Client: Which surface of the target, a HIT family protein from Bdellovibrionota, does this nanobody cover?

Target: MNCPLCERSKNTAEGKYPFLIHEFKNSYLYLGEHQYYQGYCVLVTKDHYREMTDVPSPKREELFQEMMRAHEVIQKVFQPKKMNMCSLGNVVDHVHWHFFPRYESDPNFKNPPWLQMQHFDSAKVSPEKRDELIEILKNAFSSK

Starting nanobody: EVQLVESGGGLVQAGGSLRLSCVASGIGPNLPGSAWYRQPPGNERDWVATIIFKLIRYADSVKGRFTVSRDNAKNTLYLQMNSLEPEDTATYYCWDFKRAIWGQGTLVTVSS

In silico complex, binder last:
Amino acid sequence: MNCPLCERSKNTAEGKYPFLIHEFKNSYLYLGEHQYYQGYCVLVTKDHYREMTDVPSPKREELFQEMMRAHEVIQKVFQPKKMNMCSLGNVVDHVHWHFFPRYESDPNFKNPPWLQMQHFDSAKVSPEKRDELIEILKNAFSSK
Amino acid sequence: EVQLVESGGGLVQAGGSLRLSCVASGIGPNLPGSAWYRQPPGNERDWVATIIFKLIRYADSVKGRFTVSRDNAKNTLYLQMNSLEPEDTATYYCWDFKRAIWGQGTLVTVSS
């Protein structure tokens, strides 16, 4: 097994991956390990699917609702100028979505977030900031 | 138990300024994520400003006139409101993301 997101899902279920924000029925929402764009999150399907079109109904529709709920919560907390939502998978073909809150003050705001990826490693979140951002987001899922 | 207490509201003429404070009582030396909301009379609560670590965000209607800031040593969130307009009349609430709690609110009335 060479899928790092399958491994992450296993570690999450065992409490060994400290970036979990919220467990949906069919997916996990994680805080992104770098916070160059503050509020960066990743939603990962619990099961390995190569494409969304491989997901059978009703799970496919449930995942869409889970994705939209994640989008809403992240947006409410961080109040970005724009959300960039990406589902790529060229390196890891386990279905997942990236949520990049974008702010008008960002470098290259008009460009896709990946043009700044050379800066992501230097923006790895500290354990202290990670835990605070996760708690903020967890509480946002619980509040009306 | 943590409570949020807003203060600094009052009656002010259009064009004037007020500074609101929100003090977190109890335990919690940090307020890593906080926001200001306001509820105009007869309306729903509207978002005003957010501060999460170094990220600061403002609603378009207040941008350039309002400034949010935080003193972590005092567990106090501030909202400096300049160039006040009658449309800014509202009860202002602070919100703490970490504890998911609201303050009781402080009324700001801006007369023309």
């Amino acid at each position: 097994m060479n899928c790092p997101l399958c491994e992450r899902s296993k570690n999450t279920a065992e409490g060994k991956y400290p970036f979990l924000i919220h467990e949906f029925k069919n997916s996990y929402l994680y805080l992104g390990e770098h916070q160059y764009y503050q509020g960066y999150c990743v939603l990962v399907t619990k099961d390995h699917y190569r494409e969304m079109t491989d997901v059978p109904s009703p799970k496919r529709e449930e995942l869409f609702q889970e994705m939209m709920r994640a989008h809403e919560v992240i947006q409410k907390v961080f109040q970005p100028k724009k959300m960039n939502m990406c589902s790529l998978g060229n390196v890891v073909d386990h279905v997942h979505w990236h949520f990049f809150p974008r702010y008008e003050s960002d470098p290259n705001f008009k460009n896709p977030p990946w043009l700044q990826m050379q800066h992501f490693d230097s923006a790895k979140v500290s354990p202290e900031k990670r835990d605070e951002l996760i708690e903020i987001l967890k509480n946002a899922f619980s509040s009306k | 138990e943590v409570q949020l207490v807003e203060s600094g509201g009052g009656l002010v003429q259009a064009g004037g300024s007020l500074r609101l404070s929100c003090v977190a009582s109890g335990i919690g030396p940090n307020l890593p994520g906080s926001a200001w909301y306001r509820q105009p009379p007869g309306n729903e609560r509207d978002w005003v400003a957010t501060i999460i670590f170094k990220l600061i965000r403002y609603a378009d209607s207040v941008k350039g006139r309002f400034t949010v800031s935080r003193d972590n040593a005092k567990n106090t969130l501030y909202l400096q409101m300049n160039s006040l307009e009658p449309e800014d009349t509202a009860t202002y609430y602070c919100w703490d993301f970490k504890r998911a709690i609201w303050g009781q609110g402080t009324l700001v009335t801006v007369s023309s």

Consultant: It covers a helical patch where the target's hydrophobic Val77, Phe78, Leu133 and Ile136 lie among Lys129, Glu132, Glu135 and Asn139, plus loops carrying Gln38, Gln79, Tyr103 and Glu104. Numbering runs sequentially along each chain, without an antibody scheme. All structures and outcomes here are computed, not measured. Each trial alters the best binder so far, called the reference.

Client: What about swapping lysine 98 to tyrosine in CDR3? The lysine forms a salt bridge with target Glu132, touches Glu135 and hydrogen-bonds through its backbone to Asn139.

Consultant: The calculation disfavors it. Tyrosine keeps those neighbors but loses the salt bridge, a likely cost in this setting.

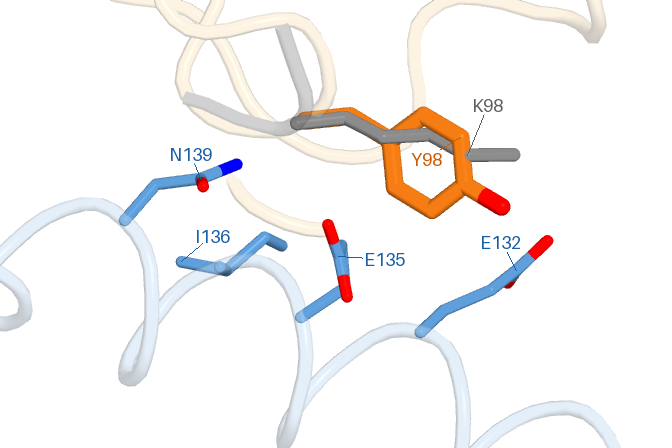
Lysine 98 to tyrosine, with the old side chain gray, the new one orange, and target residues including Glu132 and Asn139 blue. Each close-up shows one of several predicted models, with close polar atoms joined by dashes; the text counts only contacts that most of the models share.

Client: Suppose we combine proline 32 to glutamine in CDR1 with threonine 50 to lysine, phenylalanine 53 to tyrosine and leucine 55 to phenylalanine in CDR2. On the target, Pro32 meets Glu132, Thr50 grazes Val77 and Gln79, Phe53 covers Lys129, Glu132 and Leu133, and Leu55 meets Phe78 and Tyr103.

Consultant: By the model, this is far less likely to bind. No reliable pose emerges, and no single swap can be blamed.

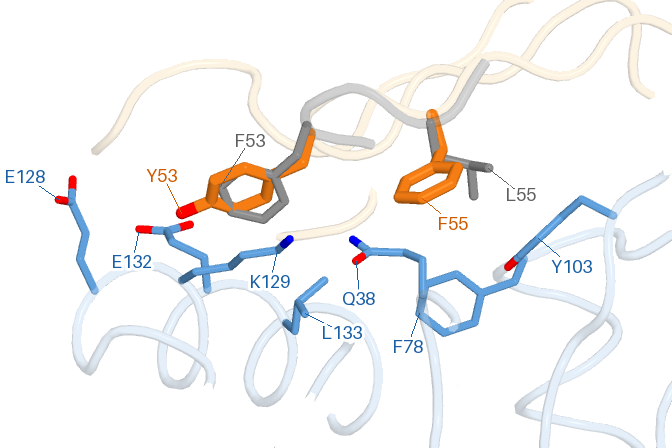
Phenylalanine 53 to tyrosine and leucine 55 to phenylalanine, near target Phe78, Tyr103 and Leu133.

Client: And arginine 99 to glycine in CDR3? The arginine only brushes target Asn139.

Consultant: Predicted binding is about unchanged, so the reference stays. Glycine makes no lasting contact, and binder Lys98 loses its packing against target Glu132. The arginine seems dispensable.

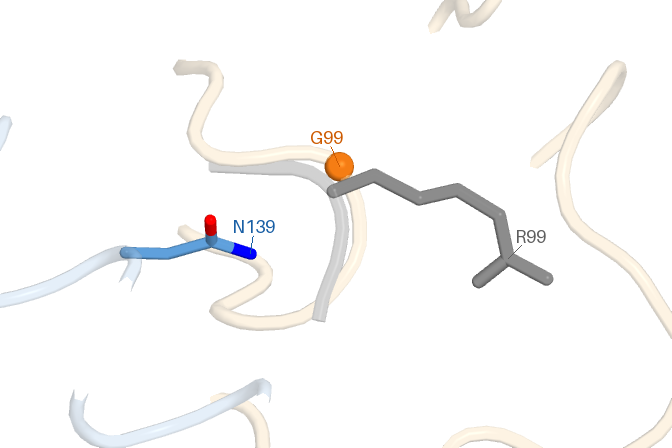
Arginine 99 to glycine, beside target Asn139.

Client: What of asparagine 30 to alanine, threonine 50 to leucine, phenylalanine 53 to tryptophan and leucine 55 to isoleucine? Asn30, in CDR1, has no regular partner; the others have the CDR2 contacts already described.

Consultant: The calculation strongly disfavors the set and cannot place the binder reliably. Reshaping so much of CDR2 may spoil the fit.

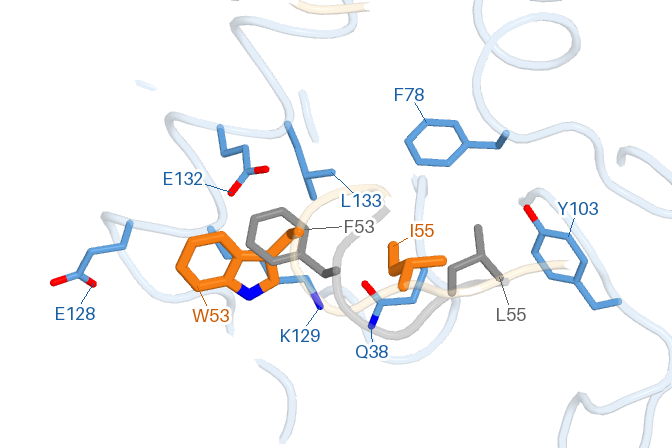
Phenylalanine 53 to tryptophan and leucine 55 to isoleucine, near target Phe78, Tyr103 and Leu133.

Client: How does isoleucine 52 to proline fare? This CDR2 residue rests on target Val77 and Phe78, and its backbone hydrogen-bonds to Gln38.

Consultant: It is predicted to destabilize the complex greatly, leaving no dependable pose. Proline lacks an amide hydrogen and restricts the backbone, so it may disrupt that bond or bend the loop.

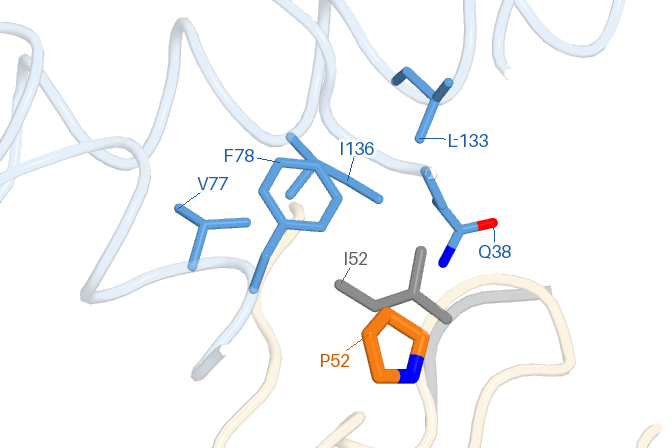
Isoleucine 52 to proline, near target Gln38, Val77 and Phe78.

Client: Take isoleucine 52 to valine, phenylalanine 53 to tyrosine, phenylalanine 97 to glutamate and alanine 100 to lysine together. In CDR3, Phe97 lies against target Val77 and Ile136 with a backbone bond to Asn139, which binder Ala100 also touches.

Consultant: Binding becomes far less likely by the model, with no trustworthy placement. A charge against hydrophobic residues could be costly, but this trial cannot separate the swaps.

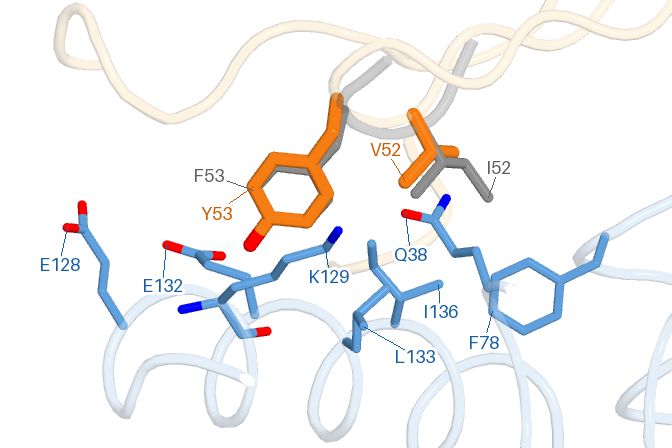
Phenylalanine 53 to tyrosine and isoleucine 52 to valine, overlaid on the earlier pose near target Gln38, Phe78 and Leu133.

Client: And arginine 57 to methionine in CDR2? The arginine lies along target Gln79 and Tyr103, hydrogen-bonds to the Gln79 backbone and forms a salt bridge with Glu104.

Consultant: It is heavily disfavored by the calculation, and the pose is unresolved. Methionine can replace neither polar interaction, which probably contributes.

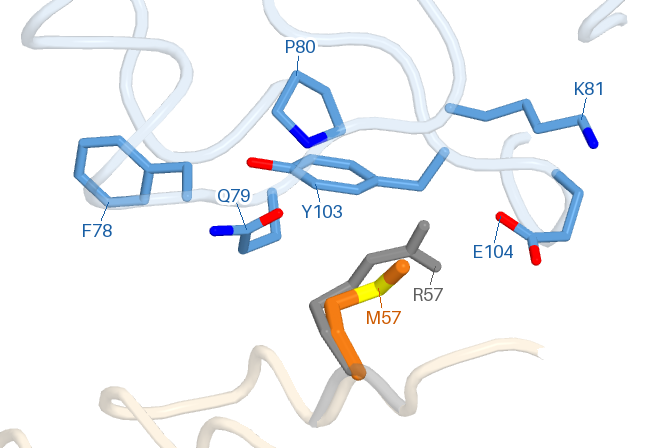
Arginine 57 to methionine, overlaid on the earlier pose near target Gln79, Tyr103 and Glu104.

Client: What about threonine 50 to glutamine, where threonine just reaches target Val77 and Gln79?

Consultant: The calculation favors it, and it becomes the reference. Glutamine rests against Gln79 and hydrogen-bonds to the Val77 backbone, so its longer polar reach probably helps. Binder Leu55 also shifts from target Phe78 to Gln38.

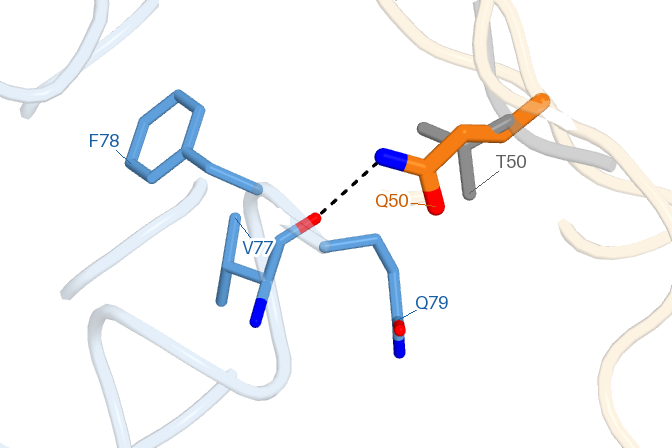
Threonine 50 to glutamine, beside target Val77, Phe78 and Gln79.

Client: And phenylalanine 97 to tyrosine, at the contact with target Val77, Ile136 and Asn139?

Consultant: It is about equally likely to bind, by the model, so Phe97 stays. Tyrosine retains only the Ile136 contact, suggesting some tolerance while a ring remains.

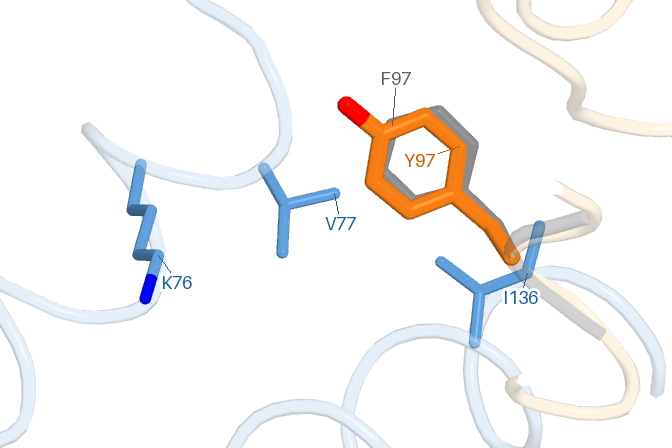
Phenylalanine 97 to tyrosine, near target Lys76, Val77 and Ile136.

Client: What happens with proline 32 to isoleucine? The proline sits against target Glu132.

Consultant: This is predicted to stabilize the complex and joins Gln50 in the reference. Isoleucine only skims Glu132, so the contacts do not explain the gain.

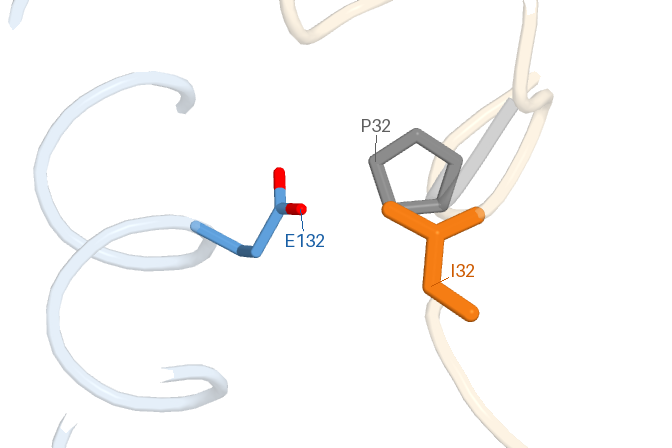
Proline 32 to isoleucine, beside target Glu132.

Client: How about phenylalanine 53 to tryptophan alone? The old ring spans target Lys129, Glu132 and Leu133.

Consultant: The model makes it less likely to bind. Tryptophan keeps Lys129 and Glu132 but trades Leu133 for Glu128, probably giving up useful hydrophobic contact.

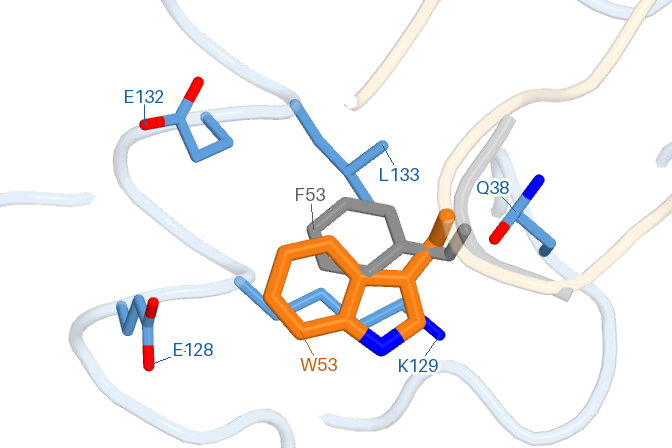
Phenylalanine 53 to tryptophan, near target Glu128, Lys129, Glu132 and Leu133.

Client: And arginine 57 to leucine, where arginine engages target Gln79, Tyr103 and Glu104?

Consultant: That is predicted to destabilize the complex. Leucine still touches Gln79 and Tyr103, but the hydrogen bond and salt bridge disappear, as does binder Phe97's bond to target Asn139. As with methionine, a nonpolar chain seems insufficient.

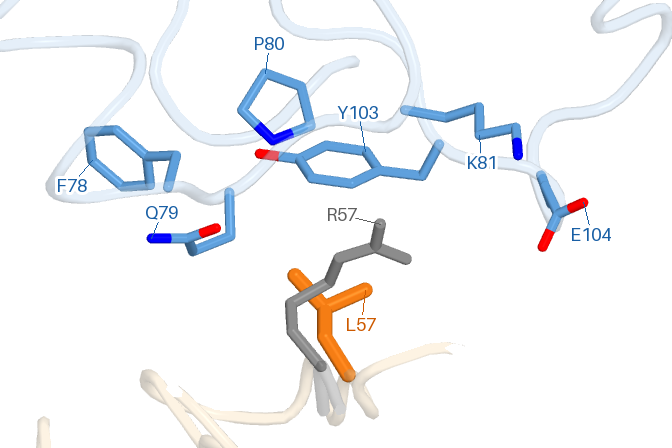
Arginine 57 to leucine, near target Gln79, Tyr103 and Glu104.

Client: Consider proline 29 to alanine, serine 34 to methionine, lysine 98 to tyrosine and arginine 99 to histidine. The CDR1 pair has no persistent target contact; Lys98 meets target Glu132, Glu135 and Asn139, and binder Arg99 grazes Asn139.

Consultant: The combination is favored by the calculation, and all four enter the reference. Tyr98 keeps lysine's neighbors and adds target Ile136, without the salt bridge. Binder His99 still grazes Asn139, while Ala29 and Met34 find no regular partner. Tyr98 alone is disfavored in the starting design, so context seems to matter, and no single swap earns the credit.

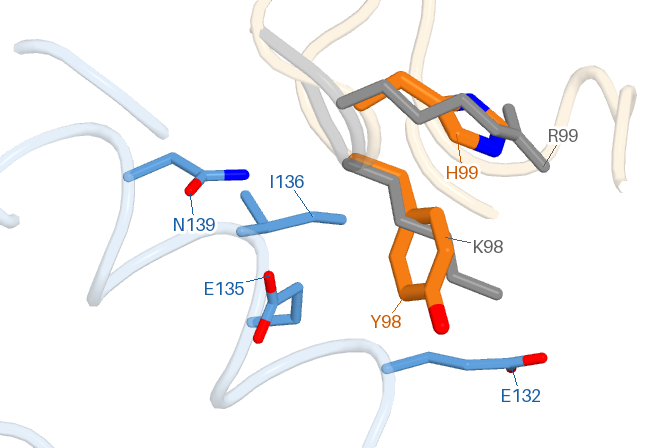
Lysine 98 to tyrosine and arginine 99 to histidine, near target Glu132, Glu135, Ile136 and Asn139.

Client: What about isoleucine 52 to valine by itself, against target Val77, Phe78 and Gln38?

Consultant: The calculation disfavors it. The backbone bond to Gln38 survives, but valine, one carbon smaller, apparently cannot reach Val77 and Phe78.

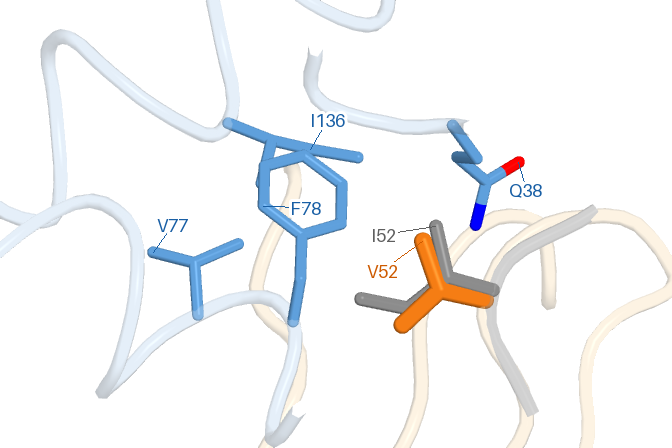
Isoleucine 52 to valine, near target Gln38, Val77 and Phe78.

Client: And phenylalanine 53 to leucine, over target Lys129, Glu132 and Leu133?

Consultant: Modelled binding hardly changes, and Phe53 stays. Leucine lets go of Glu132 but holds Lys129 and Leu133, suggesting that reaching Leu133 matters more than having a ring.

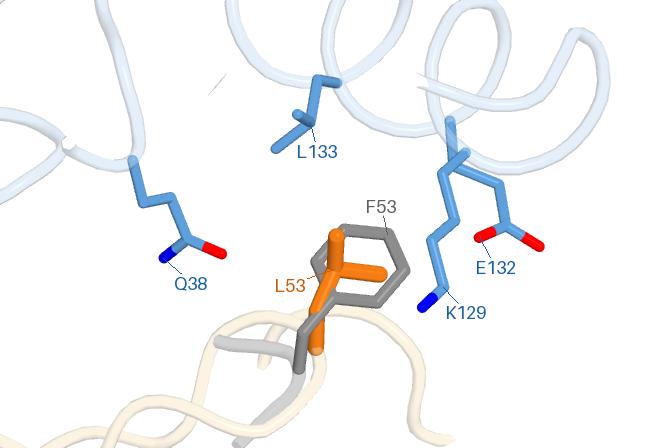
Phenylalanine 53 to leucine, near target Lys129, Glu132 and Leu133.

Client: How does isoleucine 52 to tyrosine fare at that contact with target Val77, Phe78 and Gln38?

Consultant: It is far less likely to bind, by the model, and no convincing pose appears. The ring is probably too bulky for the space.

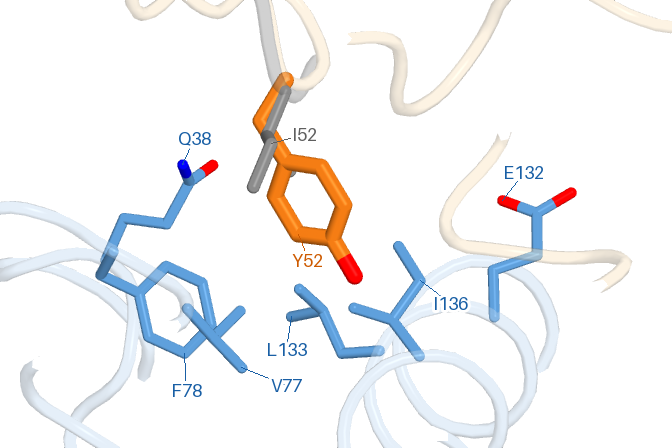
Isoleucine 52 to tyrosine, overlaid on the earlier pose near target Gln38, Val77 and Phe78.

Client: And leucine 55 to tyrosine? The leucine now leans on target Gln38 and Tyr103.

Consultant: A large destabilization is predicted, with the binder's position uncertain. Crowding is plausible, though there are no dependable contacts to confirm it.

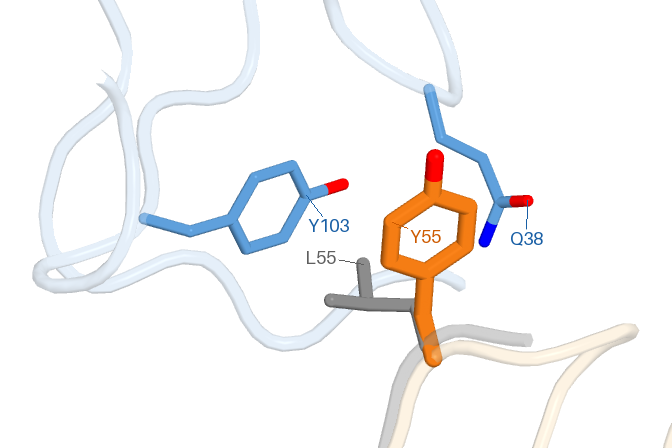
Leucine 55 to tyrosine, overlaid on the earlier pose near target Gln38 and Tyr103.

Client: Which design comes out best?

Consultant: The one carrying Ala29, Ile32, Met34, Gln50, Tyr98 and His99. The calculation strongly favors it over the start and predicts its interface with confidence.

Final nanobody: EVQLVESGGGLVQAGGSLRLSCVASGIGANLIGMAWYRQPPGNERDWVAQIIFKLIRYADSVKGRFTVSRDNAKNTLYLQMNSLEPEDTATYYCWDFYHAIWGQGTLVTVSS

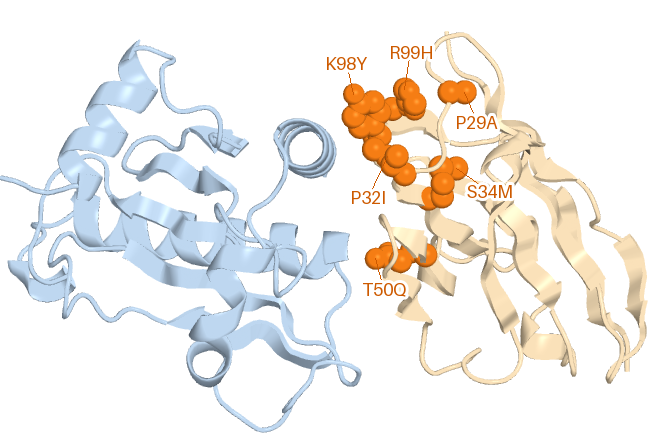
The final complex, with the target pale blue, the binder pale orange, and side chains that differ from the start as orange spheres.

Client: So what does this target want from a binder?

Consultant: The predictions favor a closely fitted CDR2: isoleucine at 52 against target Val77 and Phe78, phenylalanine or leucine at 53 reaching target Leu133, and leucine at 55. Around these, they favor binder Gln50 bonding to the target backbone and binder Arg57 pairing with target Glu104. In CDR3, the best design sets aromatic rings at 97 and 98 against target Ile136, though Tyr98 is favored only alongside its companion swaps. Binder Ile32 helps for unclear reasons, and framework Trp47 and Lys63 touch target Gln79 and Glu104 but are untested. The predictions argue against proline, valine or tyrosine at 52, tryptophan at 53, tyrosine at 55, and nonpolar replacements at 57.